# Editing an antibody Fv against a DUF86 domain protein

The target is a DUF86 domain-containing protein from Microbacteriaceae, and the sequence shown may be just one domain of it. The site is a mostly helical surface that includes a short loop.

Target sequence: MTHEFDRTDALLADIRDLVRHANLITARGREVFFDRADRTQQLAAKAIVIDLQAAVERLPEGYRDRHPEVAWAELQAMRNYLANDYANTDYQIVWNTLVTDFPRLLVQLGIA

Starting Fv: VH: EVQLQQSGTVLARPGTSVKMSCKASGYIFIIYSIHWVKQRPGQGLEWIGSILPFNGKTNYKQKFKGKAKLTAVTSASTAYMEVNSLTNEDSAVYYCTRRELTGTLAYWGQGTLVTVSA VL: DIQMTQTTSSLSASLGDRVTIGCRASQDVGKALNWYQQKPDGAVRLLIYYANRLASGVPSRFSGSGSGTHFSLTISNLEQEDIGTYFCHQYYSRTLTFGSGTKLEIK

Computed backbone of the complex, before any changes:
């Protein structure tokens, strides 16, 4: 039984929804994100990046083959870094991912 | 801030090899591929190849397979390119650049000039 | 490999002019095409990504258009700082390729 086209649309919808939540975080501003007394935004953003990249990794090979311009291997490397990092996460990288990379990824995937 | 610092000018004789470096700072080295670009005097940009430090995977333009060798040392956040069997055609400026997740080449090293003369 | 052709190798224009630089791919690259400026000192700067998106910090007088195999970069209201060589770049395949470049000089 194949669910490839159903799962592709569902995964793309999940990716769009994750980026929508990332936009809520960035809209609250940089000062809120880097507030040392309240790490809620940083923890949420890290989870969003990990989940988005996991959803991207689950996209079917056929779909990924139609988008060779996307840096699939680098996305996997970032997820592995964030998921396996028991040391300090560089939240400036997380912030830049939300602000710059995610909007551009949506454009590349045609779901902006 | 993201910086790519390349090694200095090389004066080389034909038939020898050169190994140049690209030291990265300001980001997590292993998650972005490093690309190498050749530019001969008065000519355009020519892509040589890339390496992803996370897994060491390389890609090369066909004409540079066996001519250039890309490596990375993650503990030093440094990518290397070795060009062997040098000829006058290898006289060029060689750039390293980081590929963004979106496919752009937004951060460039300052270039390494290699001059091959008999 | 995907060949990128810039038929105009150099052009000369006056301050305030509008110039258009073309780029053609030997096969369909969708919108996986960037434009770069190389200053006379060798420094390279991203101008346009994904065929028509303006890179951060780049003046809005720069614009890109096209999809598939035909692309163009337009510079309106030309300024002295726009001197340099302009390259298109495809990243549709793992084997990246650049156009041969178009050198822009200001009269």

All structures here were predicted and all binding outcomes computed from them, with nothing measured. Numbering runs sequentially along each chain. A script chose the edits and applied them to the running best, initially the starting Fv, which could not be placed reliably on the target.

## The light-chain framework, CDR-H1 and CDR-H2

Once light-chain Tyr49Phe was made, the predicted interaction stayed about as it was. Removing this framework hydroxyl left the binding mode just as uncertain, so there were no contacts to compare. The edit was not kept.

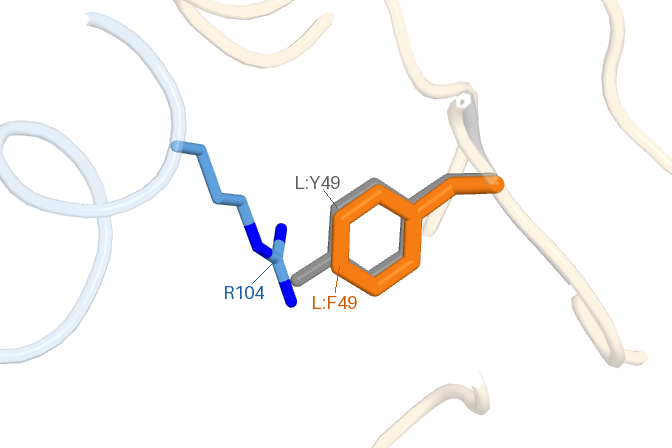
Light-chain Tyr49Phe with target Arg104, showing the old side chain in gray, the new one in orange and the target in blue. Dashes in these pictures mark polar contacts in a single prediction; the discussion ignores those that don't recur across predictions.

For predicted binding, heavy-chain Ile31Val + Phe54Tyr was beneficial, and it became the running best. A defined pose emerged, with Val31 in CDR-H1 against target Ala77, Met78 and Tyr81. Tyr54 in CDR-H2 lay against target Ala77 and Asn80 and hydrogen-bonded to the latter. A compact nonpolar group suits that greasy patch, and tyrosine offers a hydroxyl that phenylalanine lacks, but neither edit was tested alone.

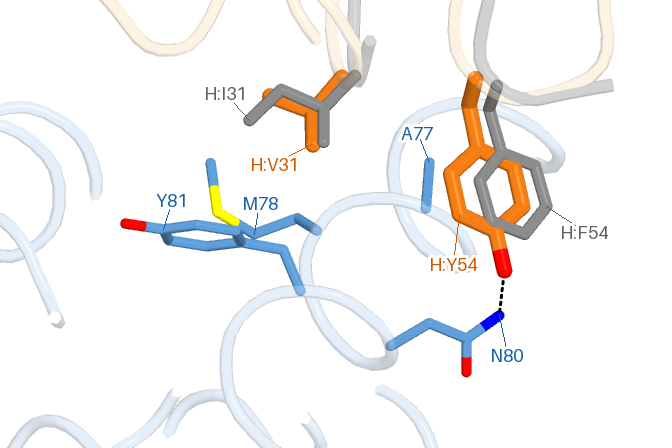
Heavy-chain Ile31Val + Phe54Tyr with target Ala77, Met78, Asn80 and Tyr81.

## CDR-H3, CDR-L3 and their neighbors

Modelling placed heavy-chain Glu100Leu + light-chain Tyr92Arg above the running best, and both were carried forward. Glu100 in CDR-H3 had sat close to target Asp101, pairing like charges, whereas leucine only grazed the area. In CDR-L3, Arg92 kept the tyrosine's contact with target Pro68 and added a salt bridge to Glu69 and a hydrogen bond to the Arg66 backbone. Both changes plausibly suited the target's acidic residues better.

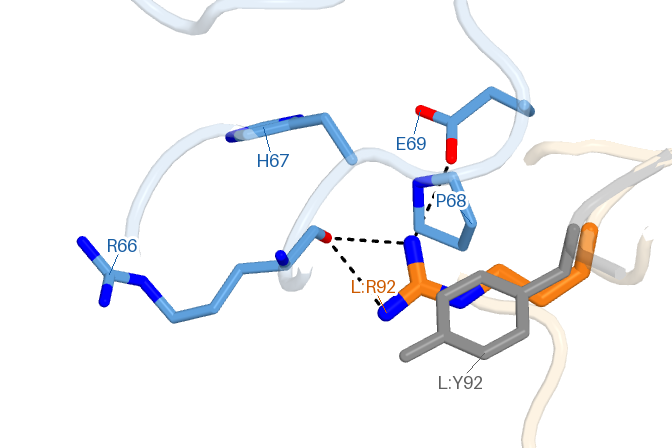
Light-chain Tyr92Arg with target Arg66, His67, Pro68 and Glu69.

With heavy-chain Tyr27Asp + Tyr32Val, the predicted interaction was severely undermined, and the pair was dropped. The Fv no longer had a reliable pose. Tyr32 had rested on target Met78 and hydrogen-bonded to Asp101, while Tyr27 only brushed Ile93. Losing these rings may have cost both interface packing and support for CDR-H1.

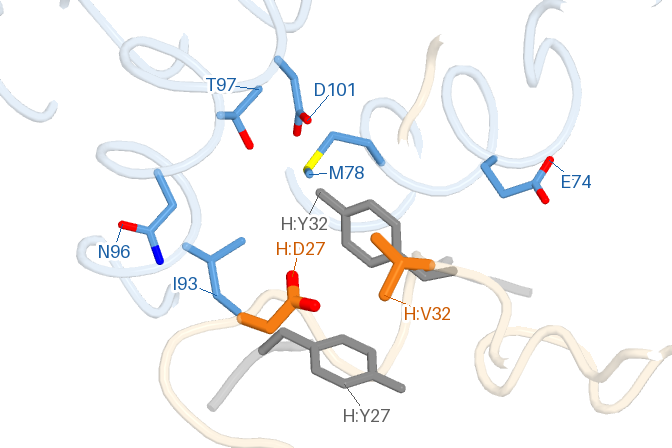
Heavy-chain Tyr27Asp + Tyr32Val with target residues including Met78, Ile93 and Asp101.

Heavy-chain Thr102Ala was beneficial for computed binding and was kept. Alanine gave up threonine's packing against target Arg104, Leu105 and Gln108 but retained the backbone hydrogen bond to Gln108. Next door, the backbone of heavy-chain Leu101 gained a hydrogen bond to target Asp101, although heavy-chain Tyr54 lost its bond to target Asn80. The smaller side chain perhaps let CDR-H3 settle more comfortably.

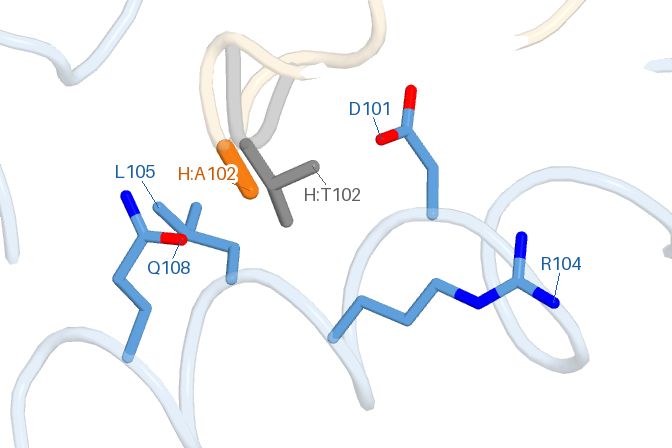
Heavy-chain Thr102Ala with target Asp101, Arg104, Leu105 and Gln108.

The prediction put heavy-chain Ile28Tyr + light-chain Tyr91Asn below the running best, so neither was retained. Tyr28 reached beyond isoleucine's partners, target Tyr81 and Ile93, to Met78, Leu82 and Asp90. Asn91, however, lost the tyrosine's hydrogen bond to target Gln108 and only skimmed Pro68 and Glu69. The shorter reach at position 91 may have outweighed the broader contact at 28.

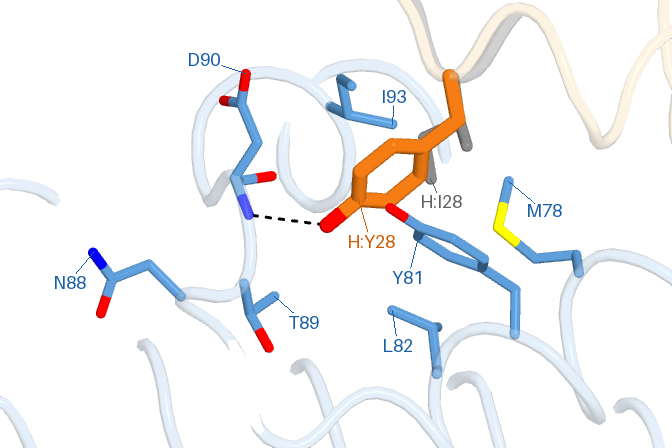
Heavy-chain Ile28Tyr with target residues including Met78, Tyr81, Leu82, Asp90 and Ile93.

## Contacts along the helices and the target loop

Once heavy-chain Ile28Val + Tyr32Phe + Leu52Phe + light-chain Ala55Asp were made, the predicted interaction was strengthened, giving a new running best. Val28 stayed on target Tyr81 and Ile93 and also met Asp90. Phe32 held on to target Met78 without the hydrogen bond to Asp101, while Phe52 extended leucine's contact with Ala73 to Glu74 and Ala77.

In CDR-L2, Asp55 formed a salt bridge with target Arg104 where alanine had made no lasting contact. Charge pairing and broader ring packing were both plausible contributors.

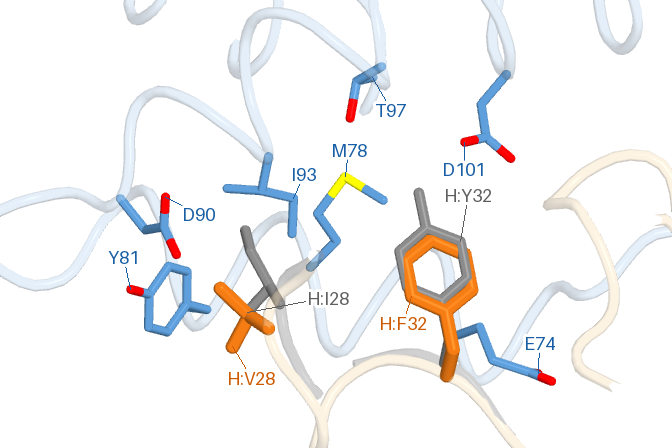
Heavy-chain Ile28Val + Tyr32Phe with target residues including Met78, Tyr81, Asp90, Ile93 and Asp101.

For predicted binding, heavy-chain Arg98Asn + light-chain Arg53Leu + Asp55Glu + Arg92Trp was strongly detrimental, and the set was discarded. Leu53 still touched target Val107, and Glu55 still paired with Arg104. But Asn98 lost the salt bridge to target Asp101, and Trp92 lost both the bridge to Glu69 and the bond to the Arg66 backbone. Removing positive charge opposite those acids was a likely cause.

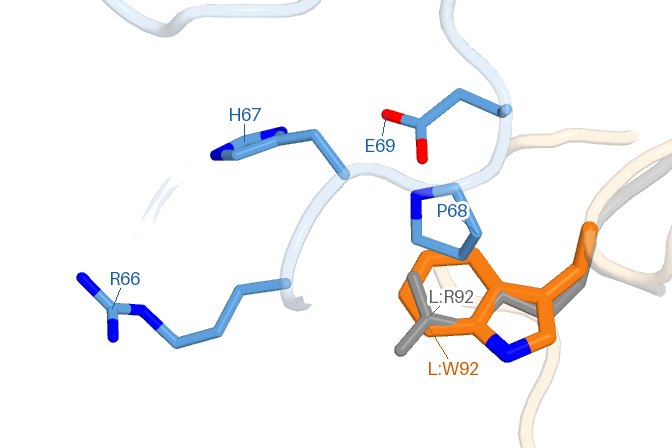
Light-chain Arg92Trp with target Arg66, His67, Pro68 and Glu69.

Heavy-chain Thr104Ile + light-chain Gly30Lys + Tyr91Arg ranked above the running best in the modelling and replaced it. Ile104 leaned on target Arg104, which threonine had not steadily reached. Arg91 preserved the hydrogen bond to target Gln108 and brought positive charge against Glu69. Lys30, like the glycine before it, made no stable contact. Heavy-chain Arg98 lost its salt bridge to target Asp101, but the new packing and charge may have compensated.

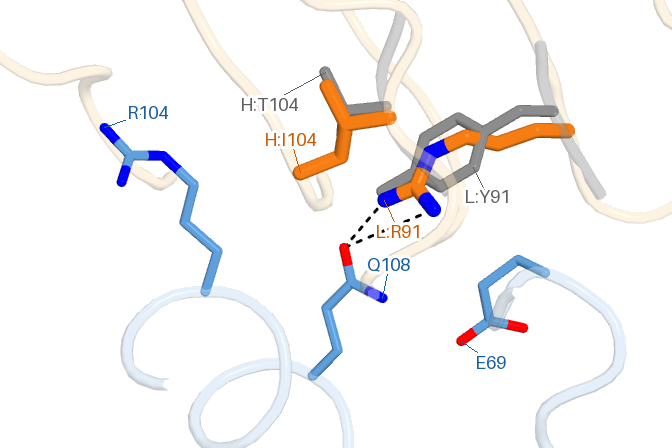
Heavy-chain Thr104Ile + light-chain Tyr91Arg with target Glu69, Arg104 and Gln108.

## CDR-H3 and the adjoining CDR-H2

With heavy-chain Arg98Asn alone, the predicted interaction was badly undermined, and the edit was rejected. Arg98 had only been grazing target Asp101, so losing that touch explained little. However, heavy-chain Arg99 lost its salt bridge to target Glu74, and heavy-chain Leu100 and Ala102 came away from target Thr100 and Leu105. This suggested that Arg98 helped hold CDR-H3 in shape.

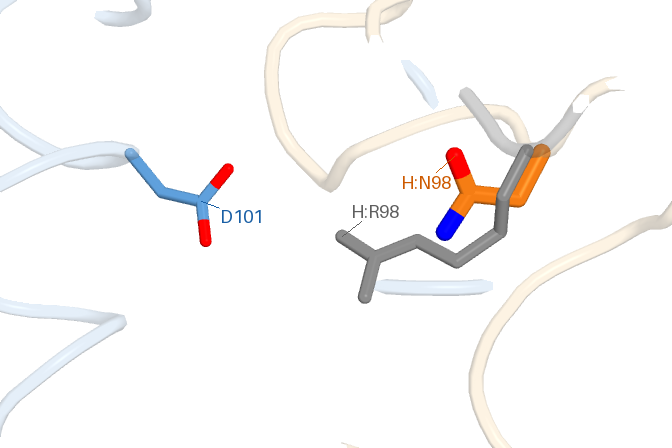
Heavy-chain Arg98Asn with target Asp101.

Heavy-chain Arg99Lys + Ala102His was highly detrimental to computed binding and was not kept. Lys99 maintained the salt bridge to target Glu74 but lost contact with Ala71. His102 gained a hydrogen bond to target Asp101 but left Leu105, and heavy-chain Leu100 and Ile104 lost their packing too. Crowding at 102 would fit the earlier preference for alanine over threonine, though the lysine could share the blame.

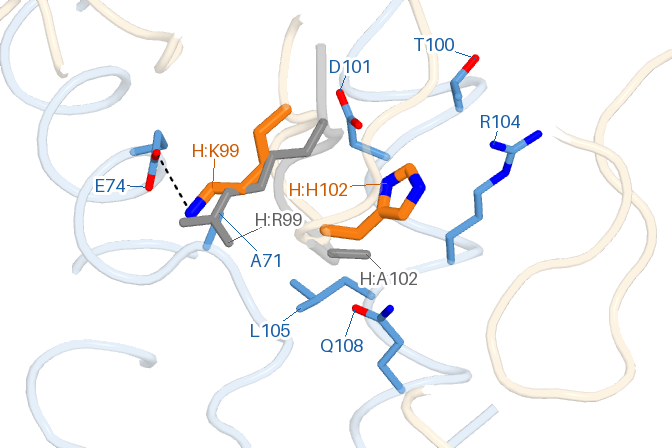
Heavy-chain Arg99Lys + Ala102His with target residues including Ala71, Glu74, Asp101, Arg104 and Leu105.

Modelling placed heavy-chain Phe52Ile far below the running best, which stood. Both side chains touched target Ala73 and Glu74, so the local contacts did not explain the drop. Farther away, heavy-chain Ala102 left target Leu105, and light-chain Tyr50 lost its bond to the target's Gln108 backbone. A flat ring may have seated the Fv better than a branched side chain.

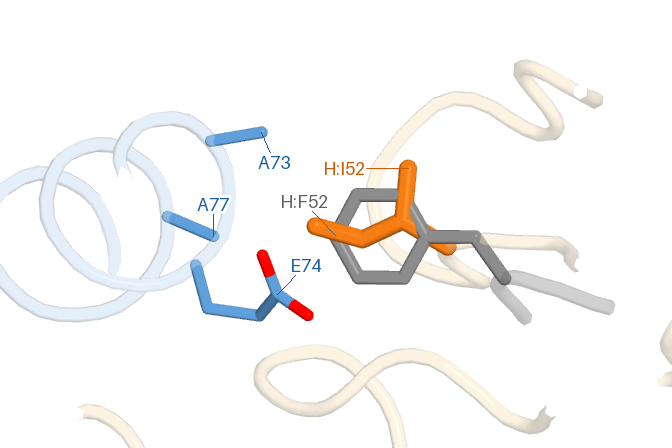
Heavy-chain Phe52Ile with target Ala73, Glu74 and Ala77.

Once heavy-chain Leu100His + Gly103Arg were made, the predicted interaction was greatly weakened, and both were dropped. No dependable pose remained. Leu100 had rested on target Thr100, and Gly103 had lain lightly against Glu69, Val70 and Ala71. Arginine may have been too large there, whatever its attraction to Glu69, but the histidine's effect could not be separated.

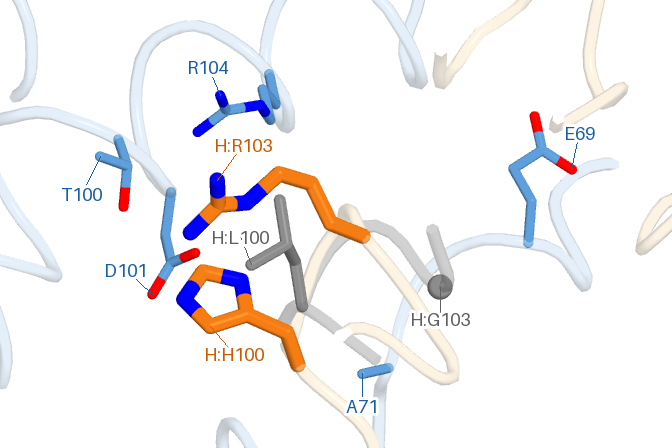
Heavy-chain Leu100His + Gly103Arg with target Glu69, Ala71, Thr100, Asp101 and Arg104.

## Around the rim and center of the site

For modelled binding, heavy-chain Tyr54Leu + Gly103Ala + light-chain Tyr50Asn + Arg92Tyr was very detrimental, and none was retained. Ala103 gained packing and a backbone hydrogen bond at target Glu69. However, Leu54 lost the hydrogen bond to target Asn80, Asn50 lost the one to the Gln108 backbone, and Tyr92 gave up arginine's links to Arg66 and Glu69. Those polar losses probably outweighed the gain.

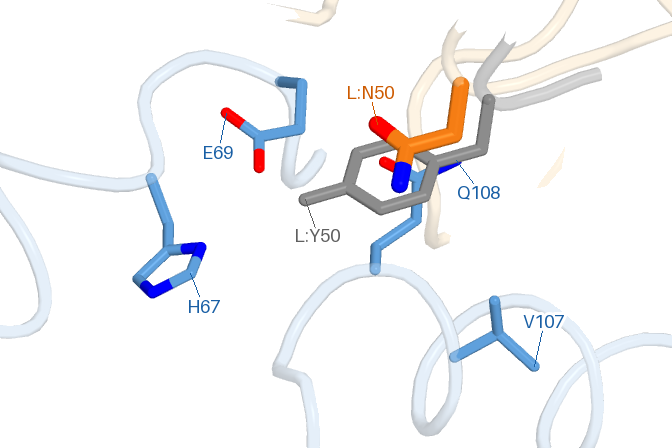
Light-chain Tyr50Asn with target His67, Glu69, Val107 and Gln108.

The prediction put heavy-chain Val31Glu far below the running best, so valine stayed. Glutamate still touched target Ala77 and Tyr81, but traded packing against Met78 for a hydrogen bond to its backbone. Heavy-chain Ala102 and light-chain Tyr50 also lost their bonds to target Gln108. Placing a charge in this nonpolar patch probably cost more than the new bond returned.

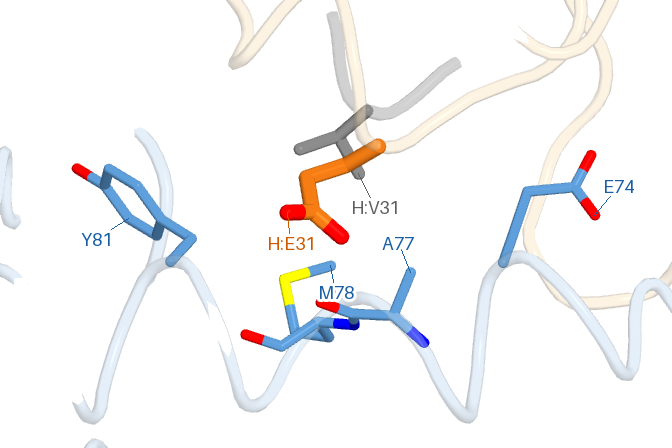
Heavy-chain Val31Glu with target Glu74, Ala77, Met78 and Tyr81.

With heavy-chain Leu101Tyr, the predicted interaction was undermined, and leucine was retained. Tyrosine kept the backbone hydrogen bonds to target Ala71 and Asp101 and the packing against Glu74, Leu75 and Asp101, while also reaching Met78. Yet heavy-chain Ala102 lost its contact with target Leu105 and its bond to Gln108. The larger ring may have nudged the loop out of position.

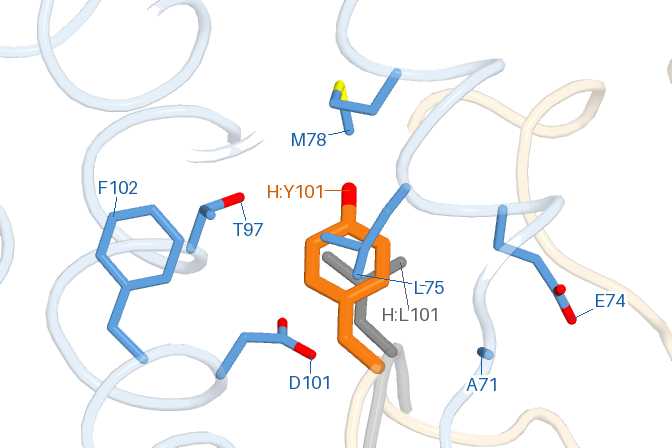
Heavy-chain Leu101Tyr with target residues including Ala71, Glu74, Leu75, Met78 and Asp101.

Light-chain Asp55Ser + Ser56Val was sharply detrimental to predicted binding and was discarded. Position 56 only brushed target Arg104 with either side chain, whereas Ser55 lost the salt bridge to it entirely. The missing negative charge was the likelier cause, although it was not tested alone.

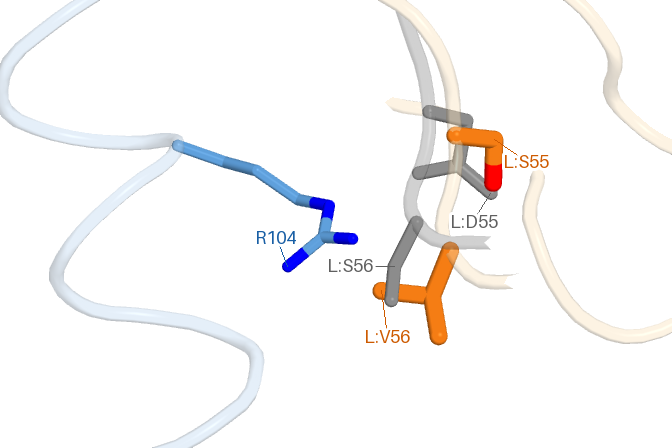
Light-chain Asp55Ser + Ser56Val with target Arg104.

Modelling ranked heavy-chain Tyr107Asp far below the running best, and it was not kept. Tyr107 had only skimmed target Thr100 and aspartate made no lasting contact, which hardly accounted for the drop. Heavy-chain Ala102 and light-chain Tyr50 again lost links to target Leu105 and Gln108, respectively, so the ring may have supported the base of CDR-H3.

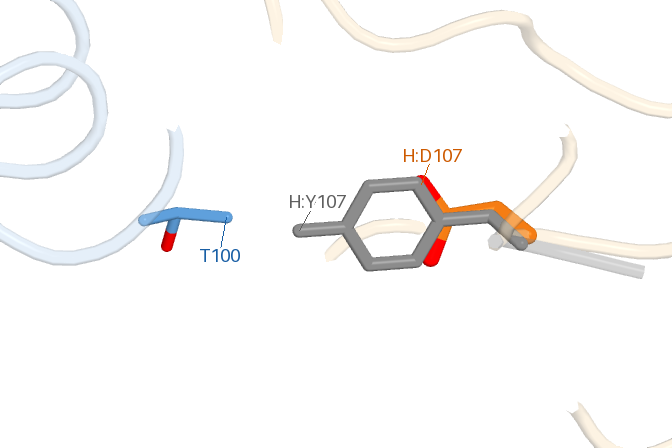
Heavy-chain Tyr107Asp with target Thr100.

## What this target wants from a binder

The best design overall was the one completed by heavy-chain Thr104Ile + light-chain Gly30Lys + Tyr91Arg. It also carried heavy-chain Ile28Val + Ile31Val + Tyr32Phe + Leu52Phe + Phe54Tyr + Glu100Leu + Thr102Ala and light-chain Ala55Asp + Tyr92Arg. It was predicted to bind far better than the starting Fv, with a confidently modelled interface.

Final Fv: VH: EVQLQQSGTVLARPGTSVKMSCKASGYVFIVFSIHWVKQRPGQGLEWIGSIFPYNGKTNYKQKFKGKAKLTAVTSASTAYMEVNSLTNEDSAVYYCTRRLLAGILAYWGQGTLVTVSA VL: DIQMTQTTSSLSASLGDRVTIGCRASQDVKKALNWYQQKPDGAVRLLIYYANRLDSGVPSRFSGSGSGTHFSLTISNLEQEDIGTYFCHQRRSRTLTFGSGTKLEIK

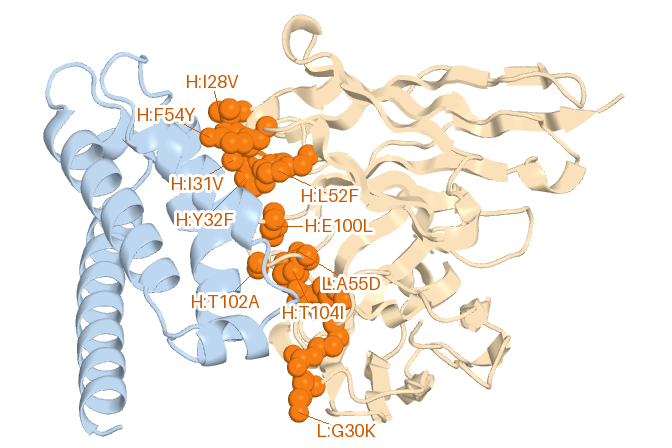
The whole final complex, with the target in pale blue, the binder in pale orange and side chains that differ from the start as orange spheres.

The predictions favored nonpolar cover for target Ala77, Met78, Tyr81 and Ile93, supplied by heavy-chain Val28, Val31 and Phe32. Beside them, the preferred heavy-chain residues were aromatic: Phe52 over target Ala73 and Glu74, and Tyr54 hydrogen-bonding to Asn80.

In CDR-H3, they favored leucine at 101, where the backbone bonded to target Ala71 and Asp101, and a small alanine at 102. Nonpolar Leu100 and Ile104 and a glycine at 103 completed that stretch, though these were only tested in combinations.

The favored designs also matched the target's charges, with heavy-chain Arg99 at target Glu74, light-chain Arg91 and Arg92 at Glu69, and light-chain Asp55 at Arg104. Light-chain Tyr50 and Arg91 supplied hydrogen bonds to target Gln108.

The predictions argued against an acid at heavy-chain 31 or facing target Asp101, against extra bulk at heavy-chain 101 to 103, and against swapping the ring at heavy-chain 52 for isoleucine. They also favored leaving heavy-chain Arg98 and Tyr107 alone, since replacing either carried a large predicted cost despite how little each touched the target.